A surface that mixes exposed hydrophobic side chains with charged residues and open loop backbone poses a double problem: a binder must cover the greasy parts without depriving the polar groups of partners. The target here, a pentapeptide repeat-containing protein from Mycobacteriales, presented such a surface to a three-helix minibinder of 66 residues.

Target sequence: MVFTECDFSGVDFSESEHIGSAFRNCTFRRTSLWHSTFRHCTFLGSSFTECRMRPITLVEVDFTLAALGGADLRKVDLTGCRFREANLVNADLREAVLAGADLSGARITQARLEGSDLRGARVDASLWTTAQLRGAKVDVSQALAFAAAHALDISGV

Starting binder: SNDEVEELAQQFMDLVQEAPEKGPSPETRREIQKLIQSLKKLKKSGSEEDIENFRKSLEKLVKKVQ

Structure prediction before any mutation:
């Protein structure tokens, strides 16, 4: 199914299952998404405001250019999801699993990532200086990128 | 083990985040830079010797800056 510029405000998607659907430039305001499943779906350019999103099952979901500012995504499994150029400003991602997720170009100012799992995630250098990261799980390459972003690594030594 | 390496990477990141708002002292900055070189060596080798060396150096610095 392909939905373009649809308004789903106040809609109850709870417990629904979606496979291969596209929700392009759609509006999700006060939409219930809890206990829903989205597999191989896209929310390209869609906005989410005051949505109930936990718990949710997301498998290979594309949130490219999505507006998720202030979203409550605590403890959600976002493994391998794409957030390219998404707005995650003030999003609550504490203890979320973002392993292998693509956050390239995402706006993450004031995002809460404490205790999250970022191992293998693709991120911009700005994440290391602008997000709240205490207790986040990282791989060695990311720890080195973090040090470089804070001007602690002297090149050429 | 890979789990130990990633736990150490997390601890290193937490150490750097606890630096004073004005940044670490010059001495502490140099110690962090030595840790970064040890971490690069560990990344390349993956050896238990390099894991242990990094762990000992990290733990020593964590205790010193408390």
């Amino acid at each position: 199914m392909v939905f373009t510029e649809c308004d789903f405000s106040g809609v109850d998607f709870s417990e629904s299952e979606h496979i291969g659907s596209a929700f392009r430039n759609c509006t999700f305001r006060r939409t219930s998404l809890w206990h829903s499943t989205f597999r191989h779906c896209t929310f390209l350019g869609s906005s989410f405001t005051e949505c109930r999103m936990r718990p949710i099952t997301l498998v290979e979901v594309d949130f490219t250019l999505a507006a998720l500012g202030g979203a409550d995504l605590r403890k959600v499994d976002l493994t391998g999801c794409r957030f390219r150029e998404a707005n995650l400003v003030n999003a609550d991602l504490r203890e979320a699993v973002l392993a292998g997720a693509d956050l390239s170009g995402a706006r993450i100012t004031q995002a809460r990532l404490e205790g999250s799992d970022l191992r293998g995630a693709r991120v911009d250098a700005s994440l290391w200086t602008t997000a709240q990261l205490r207790g986040a799980k990282v791989d060695v390459s990311q720890a080195l990128a973090f040090a470089a972003a804070h001007a602690l690594d002297i090149s050429g030594v | 083990s890979n789990d130990e390496v990633e736990e150490l990477a997390q601890q290193f990141m937490d150490l750097v985040q606890e630096a004073p708002e004005k940044g670490p002292s010059p001495e502490t900055r140099r110690e962090i830079q030595k840790l970064i070189q040890s971490l690069k060596k560990l990344k390349k080798s993956g050896s238990e010797e390099d894991i242990e060396n990094f762990r000992k150096s990290l733990e020593k610095l964590v205790k010193k800056v408390q």

The structures and binding effects below, however plausible, were computed rather than measured.

Binder helix 1 lay against target residues including W128, L133, V138 and F146, while helix 2 covered V140, L144 and L152. Throughout, residues numbered above 100 belong to the target and the rest to the binder. Each mutant was made from the running best, initially the starting design.

The first mutant, F12L/I32V, shortened two hydrophobic side chains: F12 in helix 1 had rested on A147, and I32 in helix 2 on L152. One would expect this variant to bind far more weakly than the starting design. Both contacts survived and V32 also reached A148, but the binder shifted, and Q10 exchanged its backbone partner G135 for V138. Lost bulk may have reseated the helices, though neither change was isolated here.

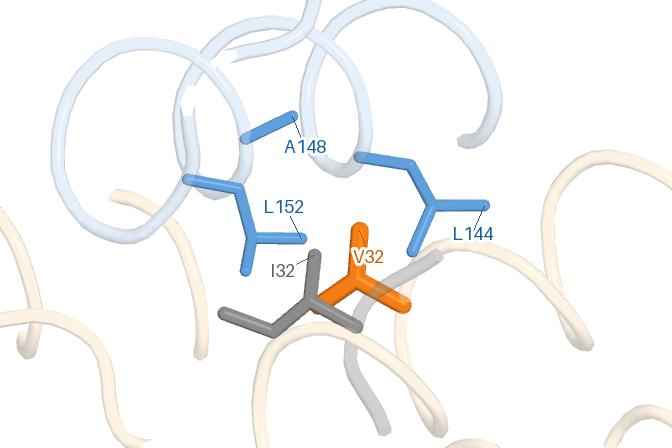
I32V near target A148 and L152, with the old binder laid onto the new pose; the old side chain is gray, the new one orange and the target residues blue. Each close-up shows one of several predicted models, with close polar atoms joined by dashes; the text goes by what most predictions agree on, which may be fewer bonds.

I36A trimmed a helix 2 side chain that had pressed against A147, L152 and D153. Put simply, the change was predicted to make the binder stick more tightly, and it was carried forward. A36 only grazed the target and K40 lost its salt bridge to D153, but V5, E6 and Q33 gained contacts with V140, D139 and L152, respectively. Alanine, small and well suited to a helix, probably let the surfaces settle together.

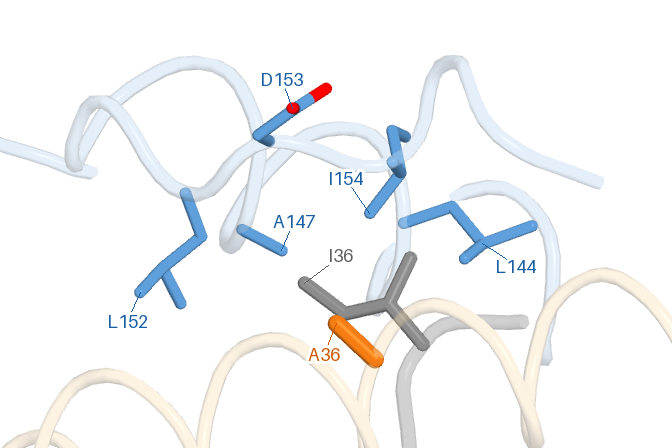
I36A among target L144, A147, L152, D153 and I154.

M13Q/I32F altered the helix 1 methionine nestled among W128, L133, V138, A143 and F146, along with the isoleucine on L152. The predicted affinity trailed that of the running best by a wide margin. No reliable binding arrangement emerged, so new contacts could not be assigned. A polar amide in a hydrophobic pocket was a plausible cause, as was crowding by the new ring.

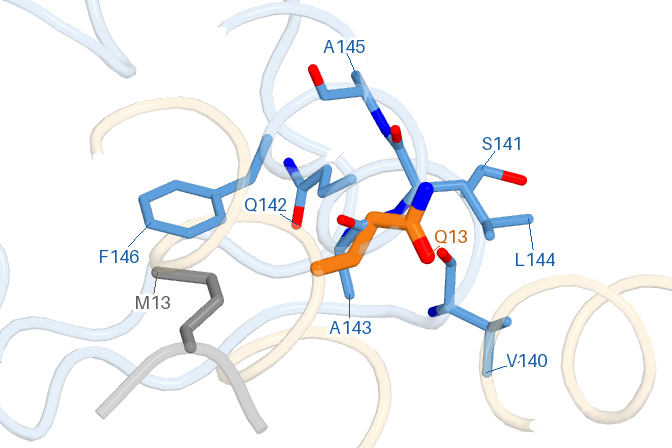
M13Q near target V140, A143 and F146, with the variant laid onto the earlier design's pose.

K40M removed the charge from a helix 2 residue that lay along L144, I154 and V157 and hydrogen-bonded to the I154 backbone. When binding was modelled, the result was a loss relative to the running best. M40 kept only L144. Methionine resembles the lysine stem but lacks its amino group, which apparently helped hold the target's terminal loop.

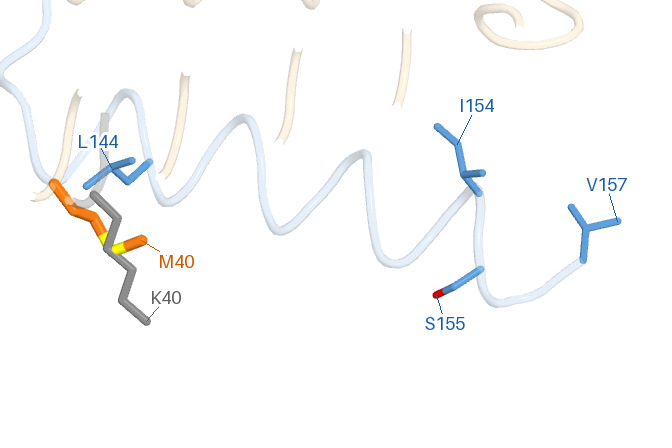
K40M beside target L144, I154 and V157.

Q37H/K44I changed two helix 2 residues: Q37 had touched I154 and hydrogen-bonded to the D153 backbone, while K44 had brushed V157. One would expect much weaker binding from this variant than from the running best. Neither new residue kept a steady contact, and K40 lost its bond to I154, again suggesting a loosened hold on the terminal loop.

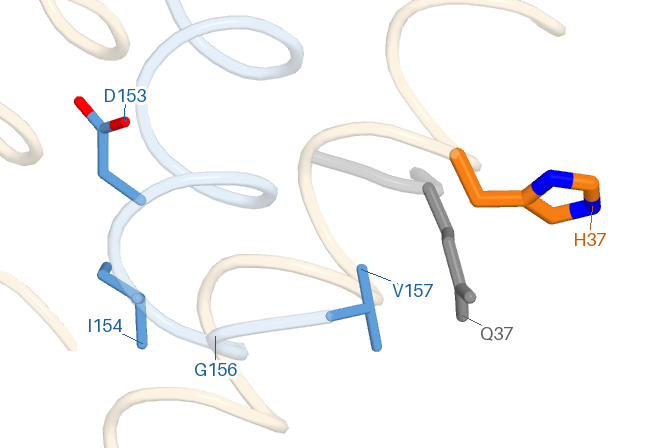
Q37H beside target D153, I154 and V157.

F12S/K44R replaced the ring on A147 with serine and the lysine near V157 with arginine. In short, the pair made the binder stick far less tightly in the prediction. The mutant could not be placed on the target with confidence. Losing a large hydrophobic group was the more drastic chemical step, but K44R could not be excluded as a cause.

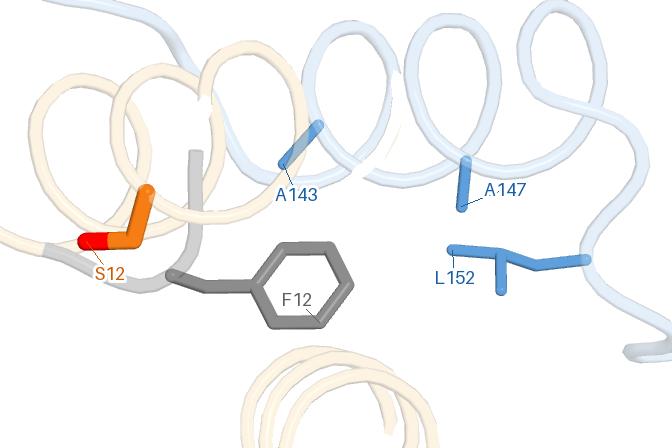
F12S near target A143, A147 and L152, with the variant superimposed on the earlier design's pose.

K44L changed only the lysine that had skimmed V157. The computed affinity fell far below that of the running best. L44 found no lasting partner, Q33 left L152, and both Q37 and K40 lost their hydrogen bonds to the target backbone. The lysine's own faint contact did not explain so large an effect; it may have supported its neighbours indirectly.

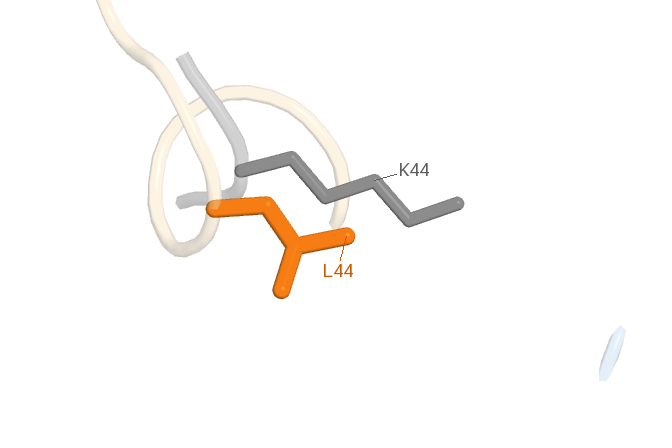
K44L, with the old binder laid onto the new pose and no target residue close enough to draw.

A9L/Q17R enlarged two helix 1 residues. A9 had lightly touched V138, D139, V140 and A143, and Q17 had leaned on L133 and F146. Modelled binding showed a loss against the running best. L9 packed against V138, D139 and V140, but R17 lost L133, and E6 gave up its salt bridge to R119. Either bulk at position 9 or charge beside the hydrophobic patch could have been responsible.

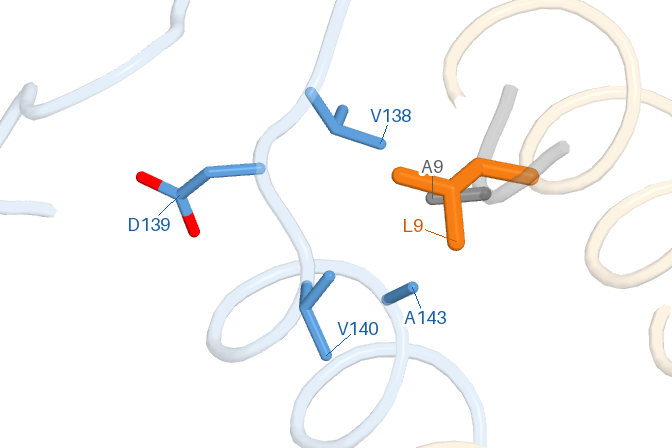
A9L facing target V138, D139, V140 and A143.

K43Q shortened a helix 2 side chain that had spanned V140, S141 and L144 and hydrogen-bonded to S141. Compared with the running best, this variant would be expected to bind more weakly. Q43 retained only V140, so lysine's reach probably served both the packing and the hydrogen bond.

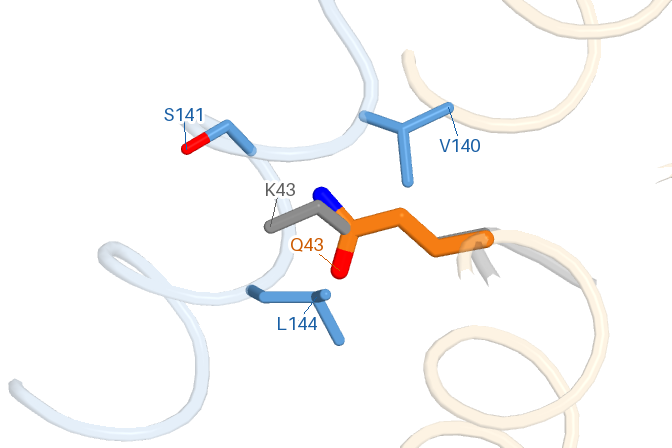
K43Q beside target V140, S141 and L144.

K40E/S57N reversed the charge of the lysine that held L144, I154 and V157, and altered a helix 3 serine with no steady target contact. Put simply, the binder was predicted to stick much less tightly. E40 kept only L144, and Q37 lost its bond to D153. Like methionine, glutamate could not replace lysine as a hydrogen-bond donor, and it may also have repelled D153, although S57N was never tested alone.

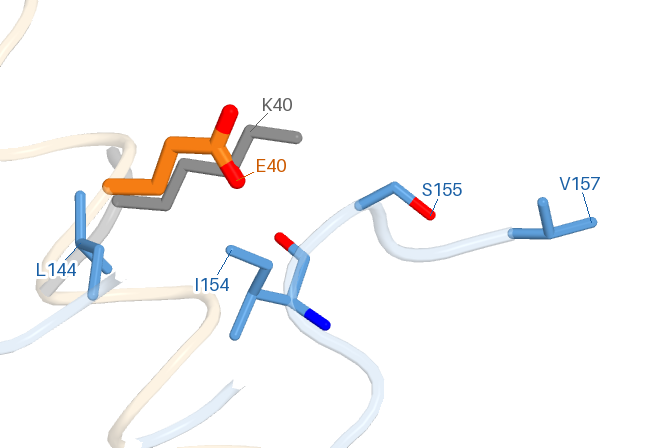
K40E beside target L144, I154 and V157.

M13F/L39Y put aromatic rings in place of the methionine in the W128 pocket and the helix 2 leucine on V140 and L144. The affinity predicted for the pair trailed that of the running best. The binder shifted: F13 gained A136 but lost L133 and A143, Y39 added S141, and E6 parted from R119. One or both rings may have been too bulky for the earlier seating.

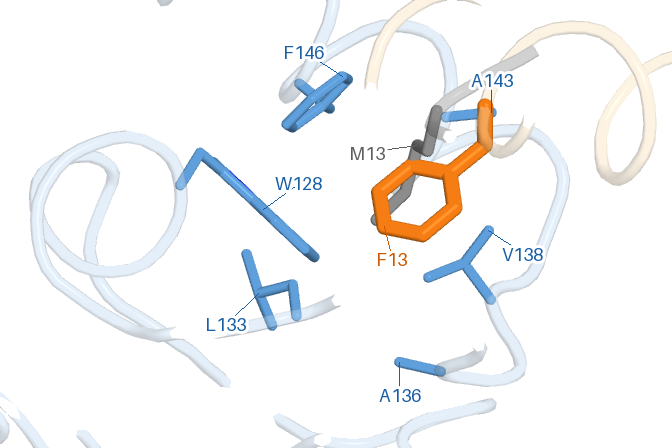
M13F among target W128, L133, A136, V138, A143 and F146.

A36G removed the methyl group that had grazed L144, A147 and I154. When binding was computed, the result was a large loss relative to the running best. G36 no longer reached A147, and Q10 lost hold of G135. Glycine tends to destabilize helices, so alanine probably offered a balance between its flexibility and isoleucine's bulk.

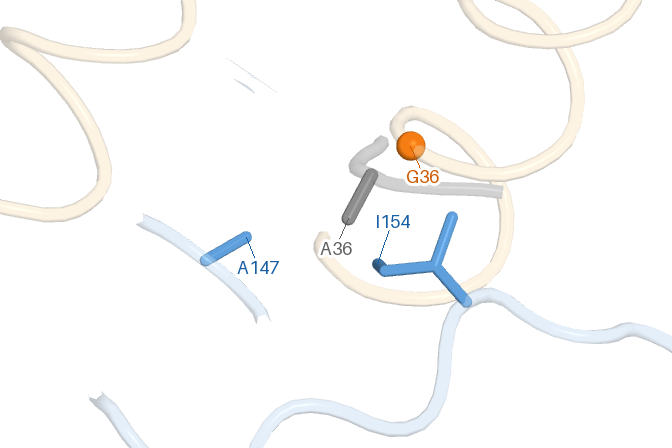
A36G near target A147 and I154.

V16L/I32M lengthened the helix 1 valine on F146 and L152 and the isoleucine that shared L152. One would expect this variant to bind about as tightly as the running best, which stayed in place. Both residues kept their partners and L16 added A147, while V5 left V140. This region seemed to tolerate modest hydrophobic exchanges.

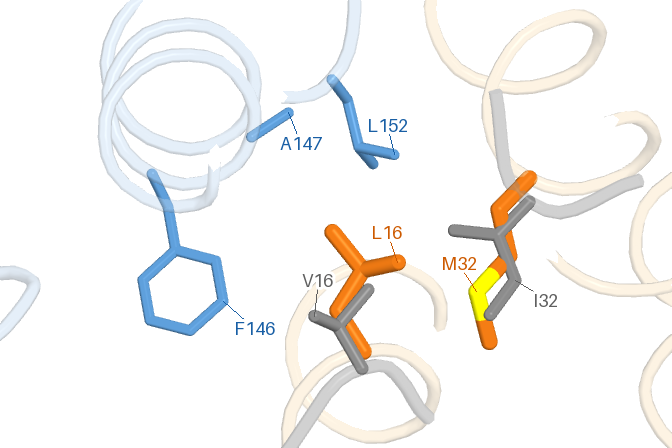
V16L and I32M around target F146, A147 and L152.

M13F/Q17L changed the methionine in the W128 pocket together with the glutamine one turn along, on L133 and F146. The predicted affinity exceeded that of the running best, and both changes were kept. F13 lay against W128, V138, A143 and F146, while L17 covered L133, R134 and F146. E6 and Q10 traded earlier polar partners for backbone hydrogen bonds to V140 and A136. The pair probably covered the hydrophobic patch more fully, but neither change could be credited alone, and M13F had fared differently alongside L39Y.

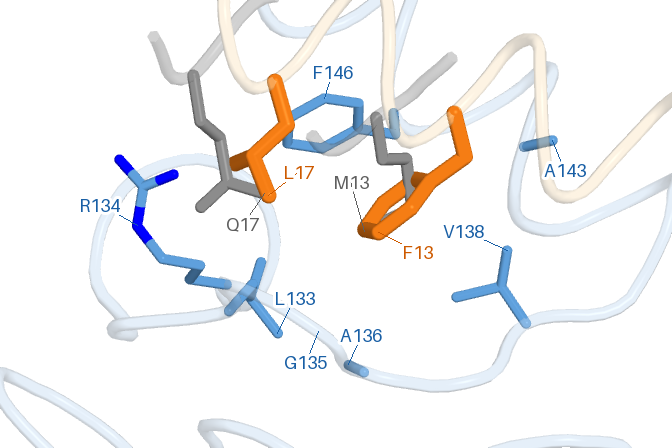
M13F and Q17L against target L133, R134, V138, A143 and F146.

P20V replaced a helix 1 proline that had made no steady target contact. In plain terms, the change was predicted to tighten binding, and this mutant became the running best. V20 reached H150, F12 gained A143, and E21 formed a salt bridge with R134. Valine probably extended the hydrophobic face, and removing proline may also have relaxed the end of the helix.

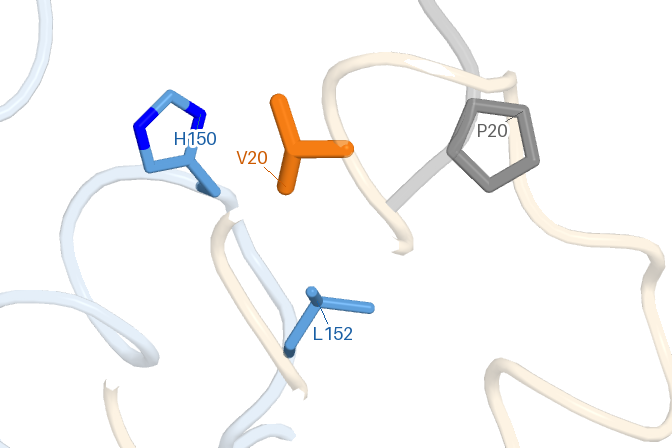
P20V near target H150 and L152, with the old binder laid onto the new pose.

E21K reversed the charge of the helix 1 glutamate now paired with R134. Modelled binding showed approximate parity with the running best, and the change was not kept. K21 had no stable partner, and L17 lost its contact with R134. The salt bridge apparently contributed little, as is common for ion pairs exposed to water.

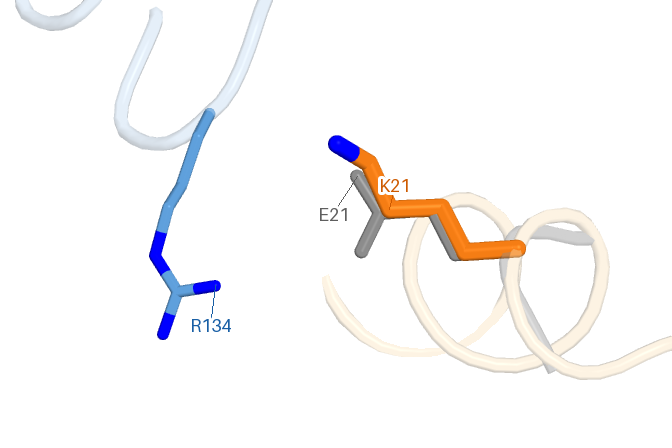
E21K beside target R134.

I32V, this time alone, shortened the isoleucine on L152. One would expect binding about as tight as that of the running best, which was retained. V32 still rested on L152. This pointed to F12L as the likelier cause of the first mutant's predicted loss, although the surrounding design had since changed.

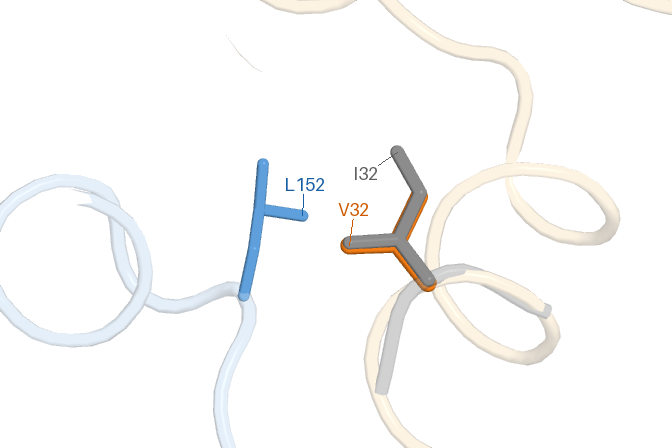
I32V beside target L152.

The best design overall was M13F/Q17L/P20V/I36A. It was predicted to bind far better than the starting design, and its interface was modelled with confidence.

Final sequence: SNDEVEELAQQFFDLVLEAVEKGPSPETRREIQKLAQSLKKLKKSGSEEDIENFRKSLEKLVKKVQ

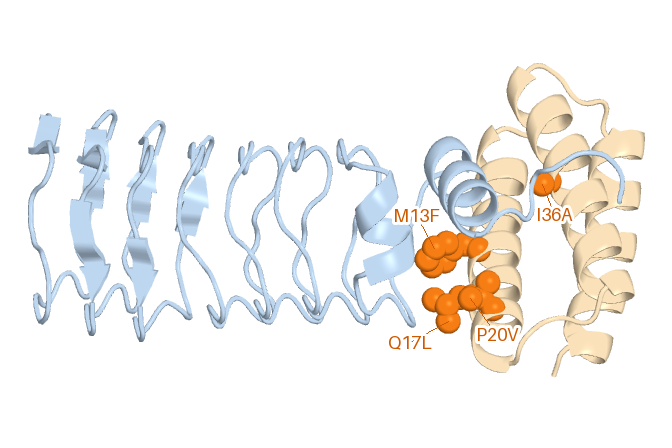
The final complex, with the target pale blue, the binder pale orange and the side chains that differ from the start as orange spheres.

For this target, the predictions favored a continuous hydrophobic face on helix 1: F13 and L17 together over the patch formed by W128, L133, V138 and F146, V20 against H150, and probably a retained aromatic ring at position 12. On helix 2 they favored alanine at 36, leucine at 39, and long polar side chains, namely Q37 and the lysines at 40, 43 and 44. Those polar residues were tested in an earlier design, and of their hydrogen bonds only that from K43 to S141 appeared in the final model. Positions 16 and 32 accepted similar hydrophobic residues, and position 21 accepted either charge. The predictions argued against glycine or isoleucine at 36, against removing the charge from those lysines and, less certainly because the changes came in pairs, against polar residues at 12 or 13, arginine at 17 and added bulk at 9 or 39.